User: The target is a DUF302 domain-containing protein: MTYGTAVTLDSPYAETVEQVREALREQGFGILTEIDVQATMREKLGEETGPYLILGACNPPLAHRALTADPSIGLLLPCNVVVRADGGRTVVEALDPDLMVSVTGKPELEPVAAEAKARLAAALAAVRAASGGGREAGAVPKA
The starting design is a 65-residue minibinder: GGYEDIEREVLRAQREASKEIFDRFEKKIKDPERRRKLRAFFDEAKEKDDPSQLRLAAKLAVAFA

This is the structural model for those sequences.
Amino acid sequence: MTYGTAVTLDSPYAETVEQVREALREQGFGILTEIDVQATMREKLGEETGPYLILGACNPPLAHRALTADPSIGLLLPCNVVVRADGGRTVVEALDPDLMVSVTGKPELEPVAAEAKARLAAALAAVRAASGGGREAGAVPKA
Amino acid sequence: GGYEDIEREVLRAQREASKEIFDRFEKKIKDPERRRKLRAFFDEAKEKDDPSQLRLAAKLAVAFA
Repeated sequence: MTYGTAVTLDSPYAETVEQVREALREQGFGILTEIDVQATMREKLGEETGPYLILGACNPPLAHRALTADPSIGLLLPCNVVVRADGGRTVVEALDPDLMVSVTGKPELEPVAAEAKARLAAALAAVRAASGGGREAGAVPKA
Repeated sequence: GGYEDIEREVLRAQREASKEIFDRFEKKIKDPERRRKLRAFFDEAKEKDDPSQLRLAAKLAVAFA
């Protein structure tokens, strides 16, 4: 079982962030939340990290279906897409929407999860193509 | 419009889930200095009703527990 999909890219962090925003928009996701983890850790906790951004991506029709099926799905919404620097490369990770099925145990969420998963995968493929073909996209390791 | 209402409901659900997670895990944070700073950050995020800051505070409470 995997928790997400990741691509590792040679593109610079800032350029990759912009490519991710465009790719998500093209797949019907709005960005509802943005968390600059690096800035927050430094400013609020006095701790240094590398560049690390969490984007909360929301496709409203899919989110509506998910919330209707189980209001507690808010723990998983909006879908996290992480952009982070890693050793001179940039990593983009998207949460596997199949988790909404496994967490809730509700099979009616399977079509919602499948569509969200397909759209997120298409967004990551577009980012990879725009950066000249990064390293193979893989499942985000469990933990 | 309809999409804006859905987005508002997503953010409302996220804020409530974040508060519940923070309350559950704060007491499990072993480092008192981290717990104190994180509580201050959470209180600020709650006053602003900021979904992004509330979500990060919850994630950090879990990570530090």
What does the site look like?

Advisor: Binder helix 1 lies across target L32, P60, L75, L77 and P78, a largely nonpolar surface. Binder helices 2 and 3 cover target I35, T40, M41 and L45, with polar links to target K44, E47 and N80. Every structure and outcome here is computed, and none is measured.

User: Binder R55 rests on target I35 and hydrogen-bonds to target N80 and the P78 backbone, while binder F64 touches target L45. Following R55Q+F64Y, how does binding compare with the start?

Advisor: It is predicted to be far better, so this mutant becomes the parent, the design that further mutations build on. Q55 keeps the contacts with target I35 and N80 but not P78, and Y64 hydrogen-bonds to target E47. The added hydroxyl or the shorter, neutral glutamine could be responsible.

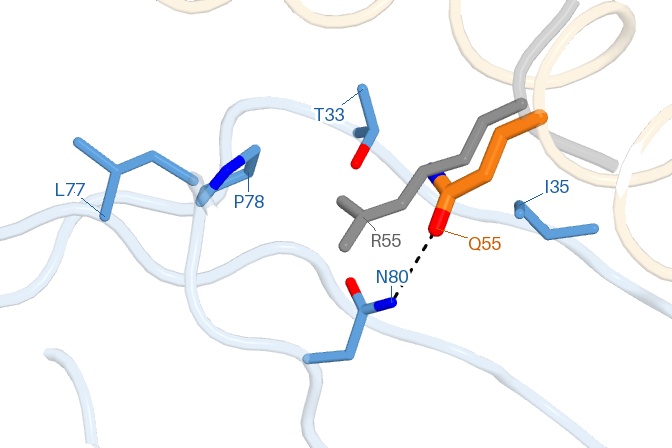
R55Q near target I35, P78 and N80, with the old side chain gray, the new one orange and target residues blue. The close-ups each come from a single predicted structure, whose polar contacts are dashed; the discussion ignores those that don't recur across predictions.

User: Binder E7 lies against target L32 and P60, and binder K37 touches target L45 and hydrogen-bonds to its backbone. Is E7D+K37G neutral for binding?

Advisor: No, it is predicted to be very detrimental. D7 reaches only target L32, G37 hardly meets target L45, and binder I6 loses target A63. Shortening both side chains probably costs packing, and glycine may also loosen helix 2.

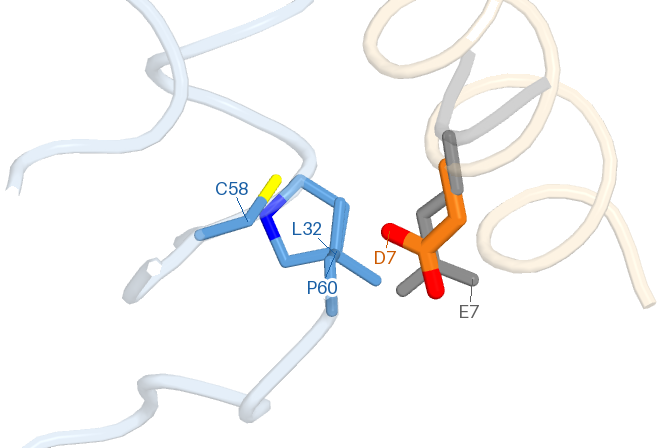
E7D beside target L32, C58 and P60.

User: Binder L11 sits on target L32, and binder A17 on target L75. Is L11M+A17D predicted to strengthen or weaken binding?

Advisor: It is predicted to weaken it greatly. M11 touches target L32 and T33, and D17 still meets target L75. The contacts survive, so the cost may come from pressing a carboxylate against a leucine, though the flexible methionine could contribute.

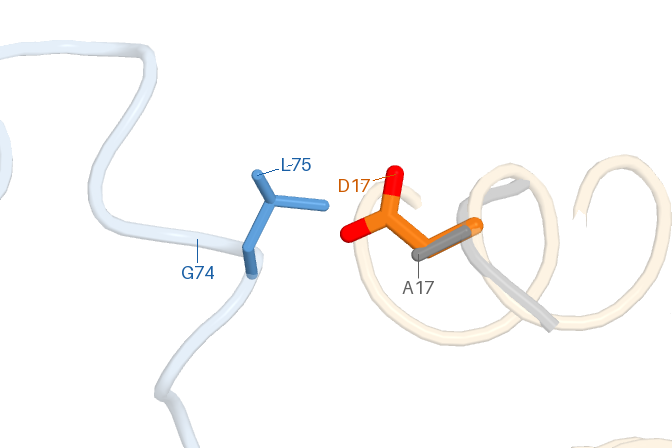
A17D beside target G74 and L75.

User: Binder A13 touches target G74, and binder S52 hydrogen-bonds to the backbone of target E34. What does A13S+S52G do to complex formation?

Advisor: Complex formation is predicted to be favored, and this mutant is the new parent. S13 hydrogen-bonds to the backbone of target G74, and binder Q14 gains a bond to that of target L77. G52 only grazes target T33 and I35. The new bonds from helix 1 plausibly outweigh the one given up, though neither mutation is tested alone.

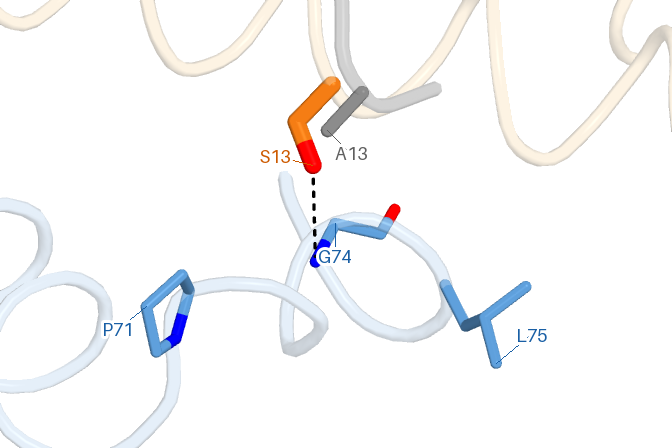
A13S with target P71, G74 and L75.

User: Binder E7 contacts target L32 and P60, while binder V10 nestles among target L32, L77 and P78. Does E7Y+V10L weaken binding?

Advisor: Yes, the predicted loss is large. Y7 adds target C58, L10 trades target L32 for C58 and L67, and binder Q14 loses its bond to the target L77 backbone. The extra bulk may shift helix 1 out of its close fit.

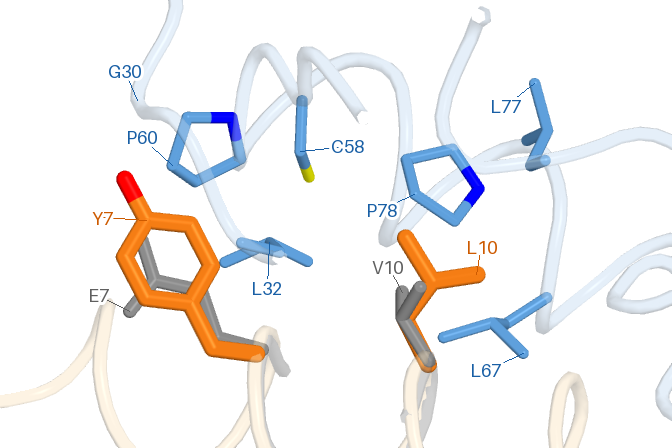
E7Y+V10L among target L32, C58, P60, L67, L77 and P78.

User: With binder E7 on target L32 and P60, and binder A17 on target L75, how does E7D+A17R compare with the parent?

Advisor: It is predicted to bind worse. D7 again loses target P60, and R17 touches target G74 instead of L75. Aspartate seems too short for its position, and arginine may be a poor substitute for a small nonpolar contact.

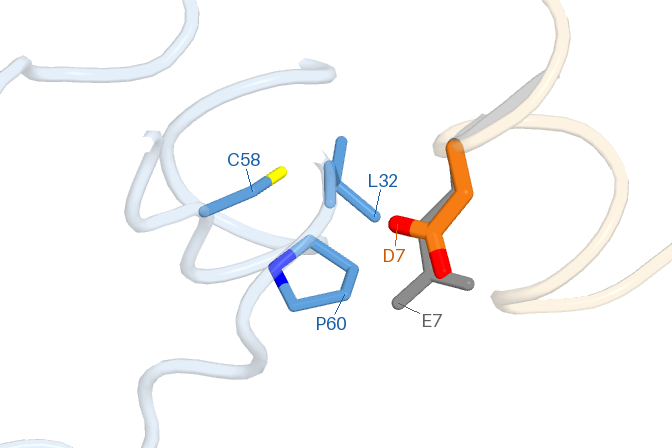
E7D with target L32, C58 and P60.

User: Binder I6 fits against target P60, A63 and H64, and binder Q14 hydrogen-bonds to the target L77 backbone. Is I6F+Q14K a neutral change?

Advisor: No, it is computed to be strongly detrimental. The binder has no reliable placement on the target, so its new contacts cannot be read. An aromatic ring may be too large for the isoleucine's space, or lysine may fail to replace the glutamine amide, but both are conjectures.

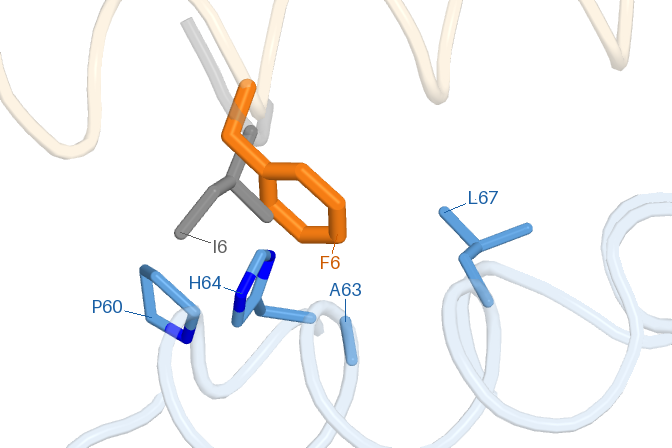
I6F beside target P60, A63, H64 and L67.

User: Binder R34 forms a salt bridge with target E47, as binder E44 does with target K44. Is R34H+E44F expected to strengthen or weaken binding?

Advisor: It is expected to weaken it sharply. H34 scarcely reaches target E47, and F44 lies against target K44 with no charge to pair. Binder K37 regains a bond to the target L45 backbone, apparently too little to replace the salt bridges.

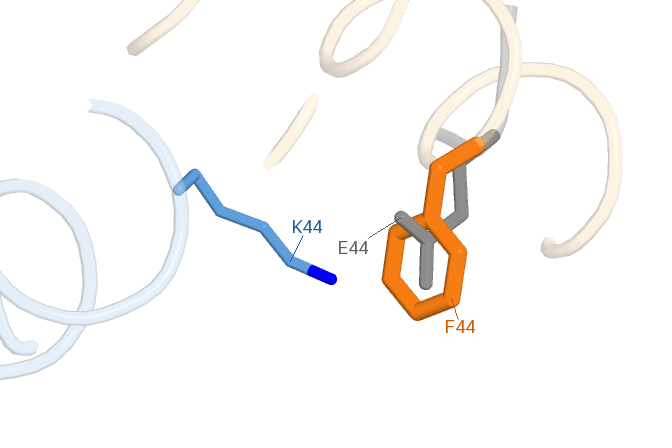
Binder E44F next to target K44.

User: Binder Y3 covers target P60 and P61, and binder F41 leans on target T40 and K44. What is the outcome of Y3I+F41K for complex formation?

Advisor: Complex formation is predicted to be heavily disfavored, and the modelled arrangement is too uncertain to assign contacts. Lysine would remove an aromatic surface and bring a positive charge near target K44. That is a plausible cause, although Y3I may share in the loss.

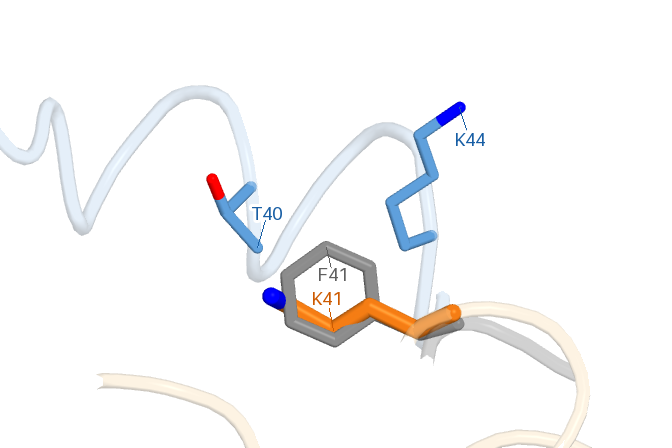
F41K with target T40 and K44.

User: Binder V10 sits among target L32, L77 and P78, and binder K37 lies along target L45. Does V10M+K37W weaken binding?

Advisor: Yes, predicted binding is far weaker. M10 extends to target A63, L67 and I73 as well, and W37 touches target K44 and L45. Meanwhile, binder Q14 exchanges its bond to target L77 for contact with P78, binder R34 loses its salt bridge, and binder Y64 leaves target L45. The larger side chains seem to gain their contacts at their neighbors' expense.

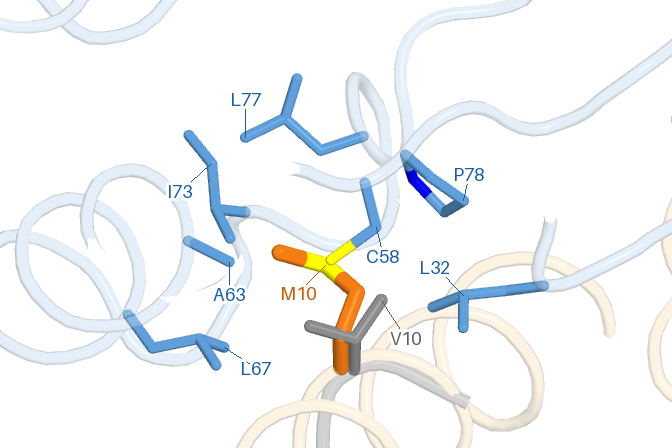
V10M among target L32, A63, L67, I73, L77 and P78.

User: Binder Y3 rests on target P60 and P61, while binder Q55 touches target I35 and hydrogen-bonds to target N80. Following Y3D+Q55E, how does the binder compare with the parent?

Advisor: It is predicted to bind comparably, and the parent stays. D3 retains only target P60, E55 keeps both of the glutamine's contacts, and binder Q14 loses its bond to target L77. Glutamate has nearly the shape of glutamine and can also accept a hydrogen bond, which may explain the tolerance. The ring at binder position 3 appears dispensable.

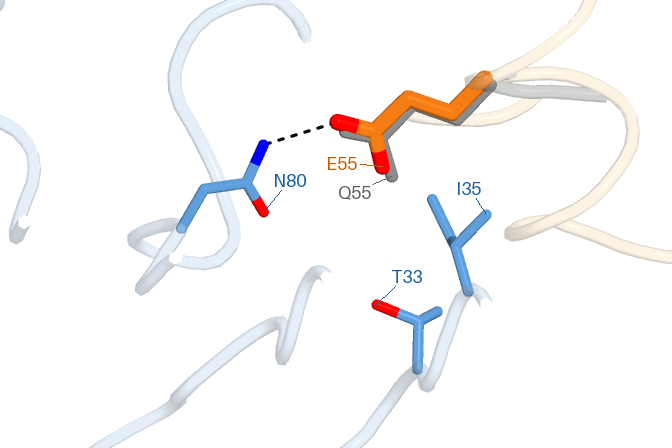
Q55E beside target T33, I35 and N80.

User: Binder R34 pairs with target E47, and binder L60 presses on target M41. Is R34E+L60I neutral as far as binding goes?

Advisor: No, it is predicted to be highly detrimental. Binder E34 puts a negative charge close to target E47. I60 touches target M41 and L45, while binder Y64 loses its contact with that leucine. Turning attraction into repulsion is a likely cost, and the differently branched isoleucine may also disturb the packing of helix 3.

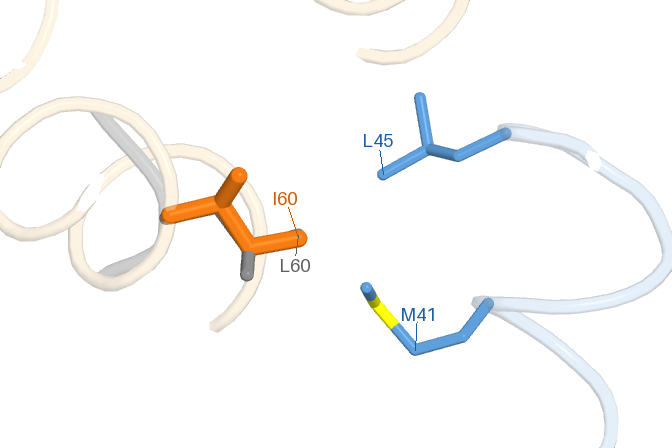
L60I with target M41 and L45.

User: Binder Y3 contacts target P60 and P61, and binder Q14 bonds to the target L77 backbone. Is Y3D+Q14R predicted to strengthen or weaken binding?

Advisor: Neither; predicted binding stays about the same, and the parent is kept. D3 again touches only target P60. R14 hydrogen-bonds to the backbones of target G74, L77 and P78 and lies against G74 and P78, while binder V10 gains target L67. Arginine suits backbone carbonyls, but its gains may be offset by the cost of burying a charge or by the smaller contact at position 3.

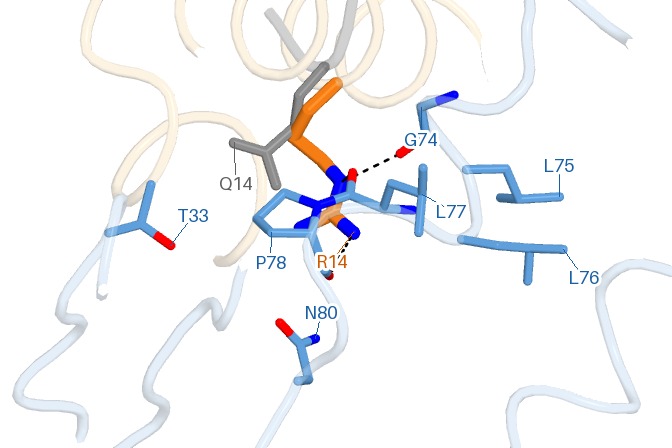
Q14R alongside target G74, L75, L77 and P78.

User: Binder V10 meets target L32, L77 and P78, whereas binder K59 only brushes target N80. How does V10I+K59Y affect complex formation?

Advisor: It is predicted to be strongly disfavored. Y59 touches target I54 and hydrogen-bonds to target N80, but I10 loses target P78. Binder I6 and E9 also lose target P60 and L67 respectively, and binder S13 no longer bonds to target G74. These losses suggest that helix 1 is displaced, whether by the extra carbon at position 10 or indirectly by the tyrosine.

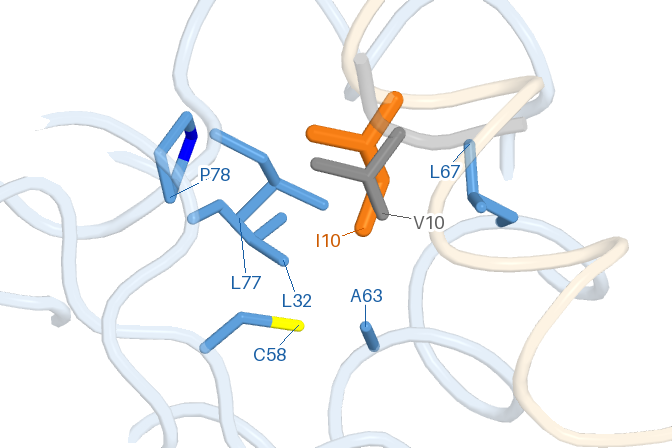
V10I among target L32, L67, L77 and P78.

User: With binder V10 against target L32, L77 and P78, and binder F41 against target T40 and K44, does V10W+F41N weaken binding?

Advisor: Yes, it is predicted to do so severely. No dependable bound structure emerges, so contacts cannot explain the result. Tryptophan may overfill the valine's space, and asparagine would offer much less nonpolar surface than phenylalanine.

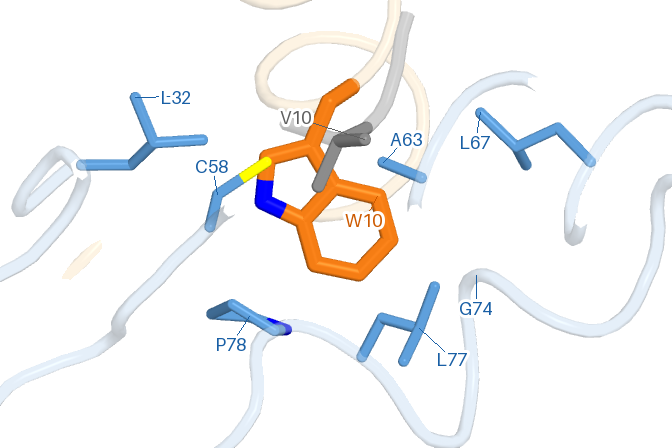
V10W with target L32, C58, L67, L77 and P78.

User: Binder R34 makes its salt bridge to target E47, and binder K37 rests on target L45. Following R34E+K37M, how does binding compare with the parent's?

Advisor: It is predicted to be far worse. Binder E34 has no consistent contact with the target. M37 stays on target L45, which binder L38 now touches too. With that packing preserved, the missing salt bridge is the likelier cause, in keeping with the other mutants that replace R34.

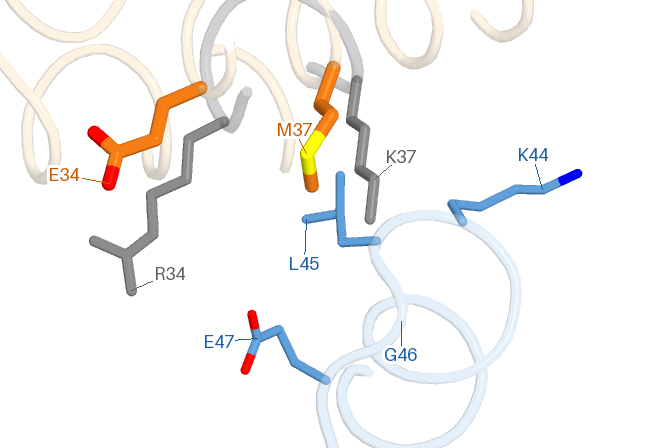
R34E+K37M near target K44, L45, G46 and E47.

User: Binder L11 touches target L32, and binder L60 touches target M41. Is L11I+L60S a neutral change?

Advisor: No, the computed effect is very detrimental. I11 keeps target L32, but S60 hardly reaches target M41 or L45. Binder L38 and F41 gain target L45 as binder Y64 loses it, and binder L56 gains target M41. Serine may leave a gap that these rearrangements fill poorly, though a cost from L11I cannot be excluded.

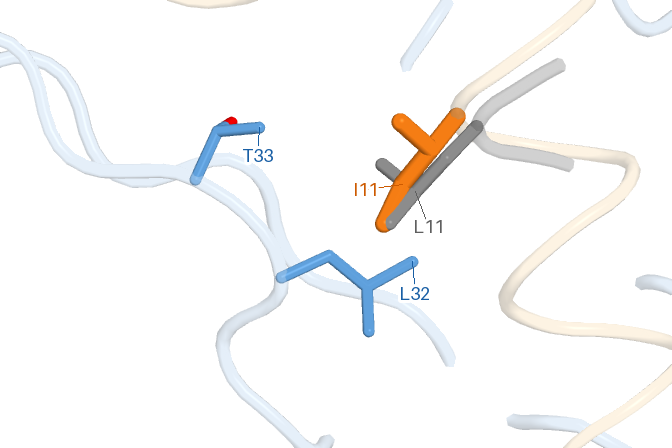
L11I beside target L32 and T33.

User: Which design is best overall?

Advisor: The one carrying A13S+S52G+R55Q+F64Y, which is predicted to bind far better than the start and has a confidently modelled interface: GGYEDIEREVLRSQREASKEIFDRFEKKIKDPERRRKLRAFFDEAKEKDDPGQLQLAAKLAVAYA

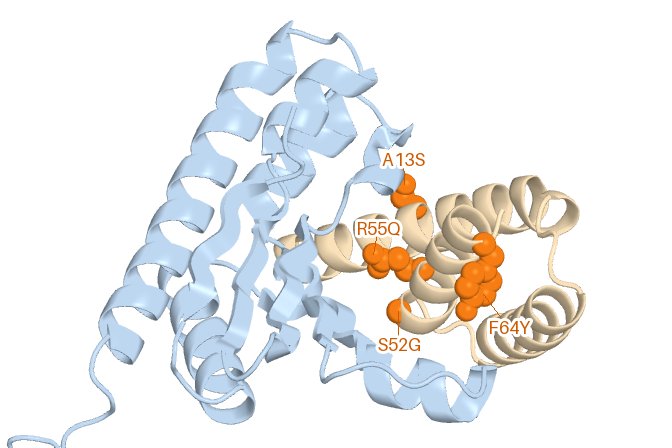
The whole final complex, with the target pale blue, the binder pale orange and the side chains that differ from the start as orange spheres.

User: What does this target want from a binder?

Advisor: Since the mutations come in pairs, single-position preferences are inferences. The predictions favor a closely seated helix 1, with binder I6 on target P60, A63 and H64, a compact V10 among target L32, L77 and P78, and a small nonpolar A17 on target L75. Binder E7 spans target L32 and P60, binder L11 also covers target L32, and binder S13 and Q14 supply hydrogen bonds to the target backbone at G74 and L77.

On the other helices, they favor hydrophobic side chains at binder F41, L56 and L60 over the patch around target T40 and M41. Polar partners border it: binder R34 and Y64 for target E47, binder E44 for target K44, and glutamine or glutamate at binder position 55 for target N80. Binder position 3 tolerates aspartate, and position 14 arginine.

The predictions argue against anything larger than valine at binder position 10, shortening E7, charge at 17, polar replacements for F41 or L60, and breaking the salt bridges. Extra contacts appear to be of little use when they unseat those already in place.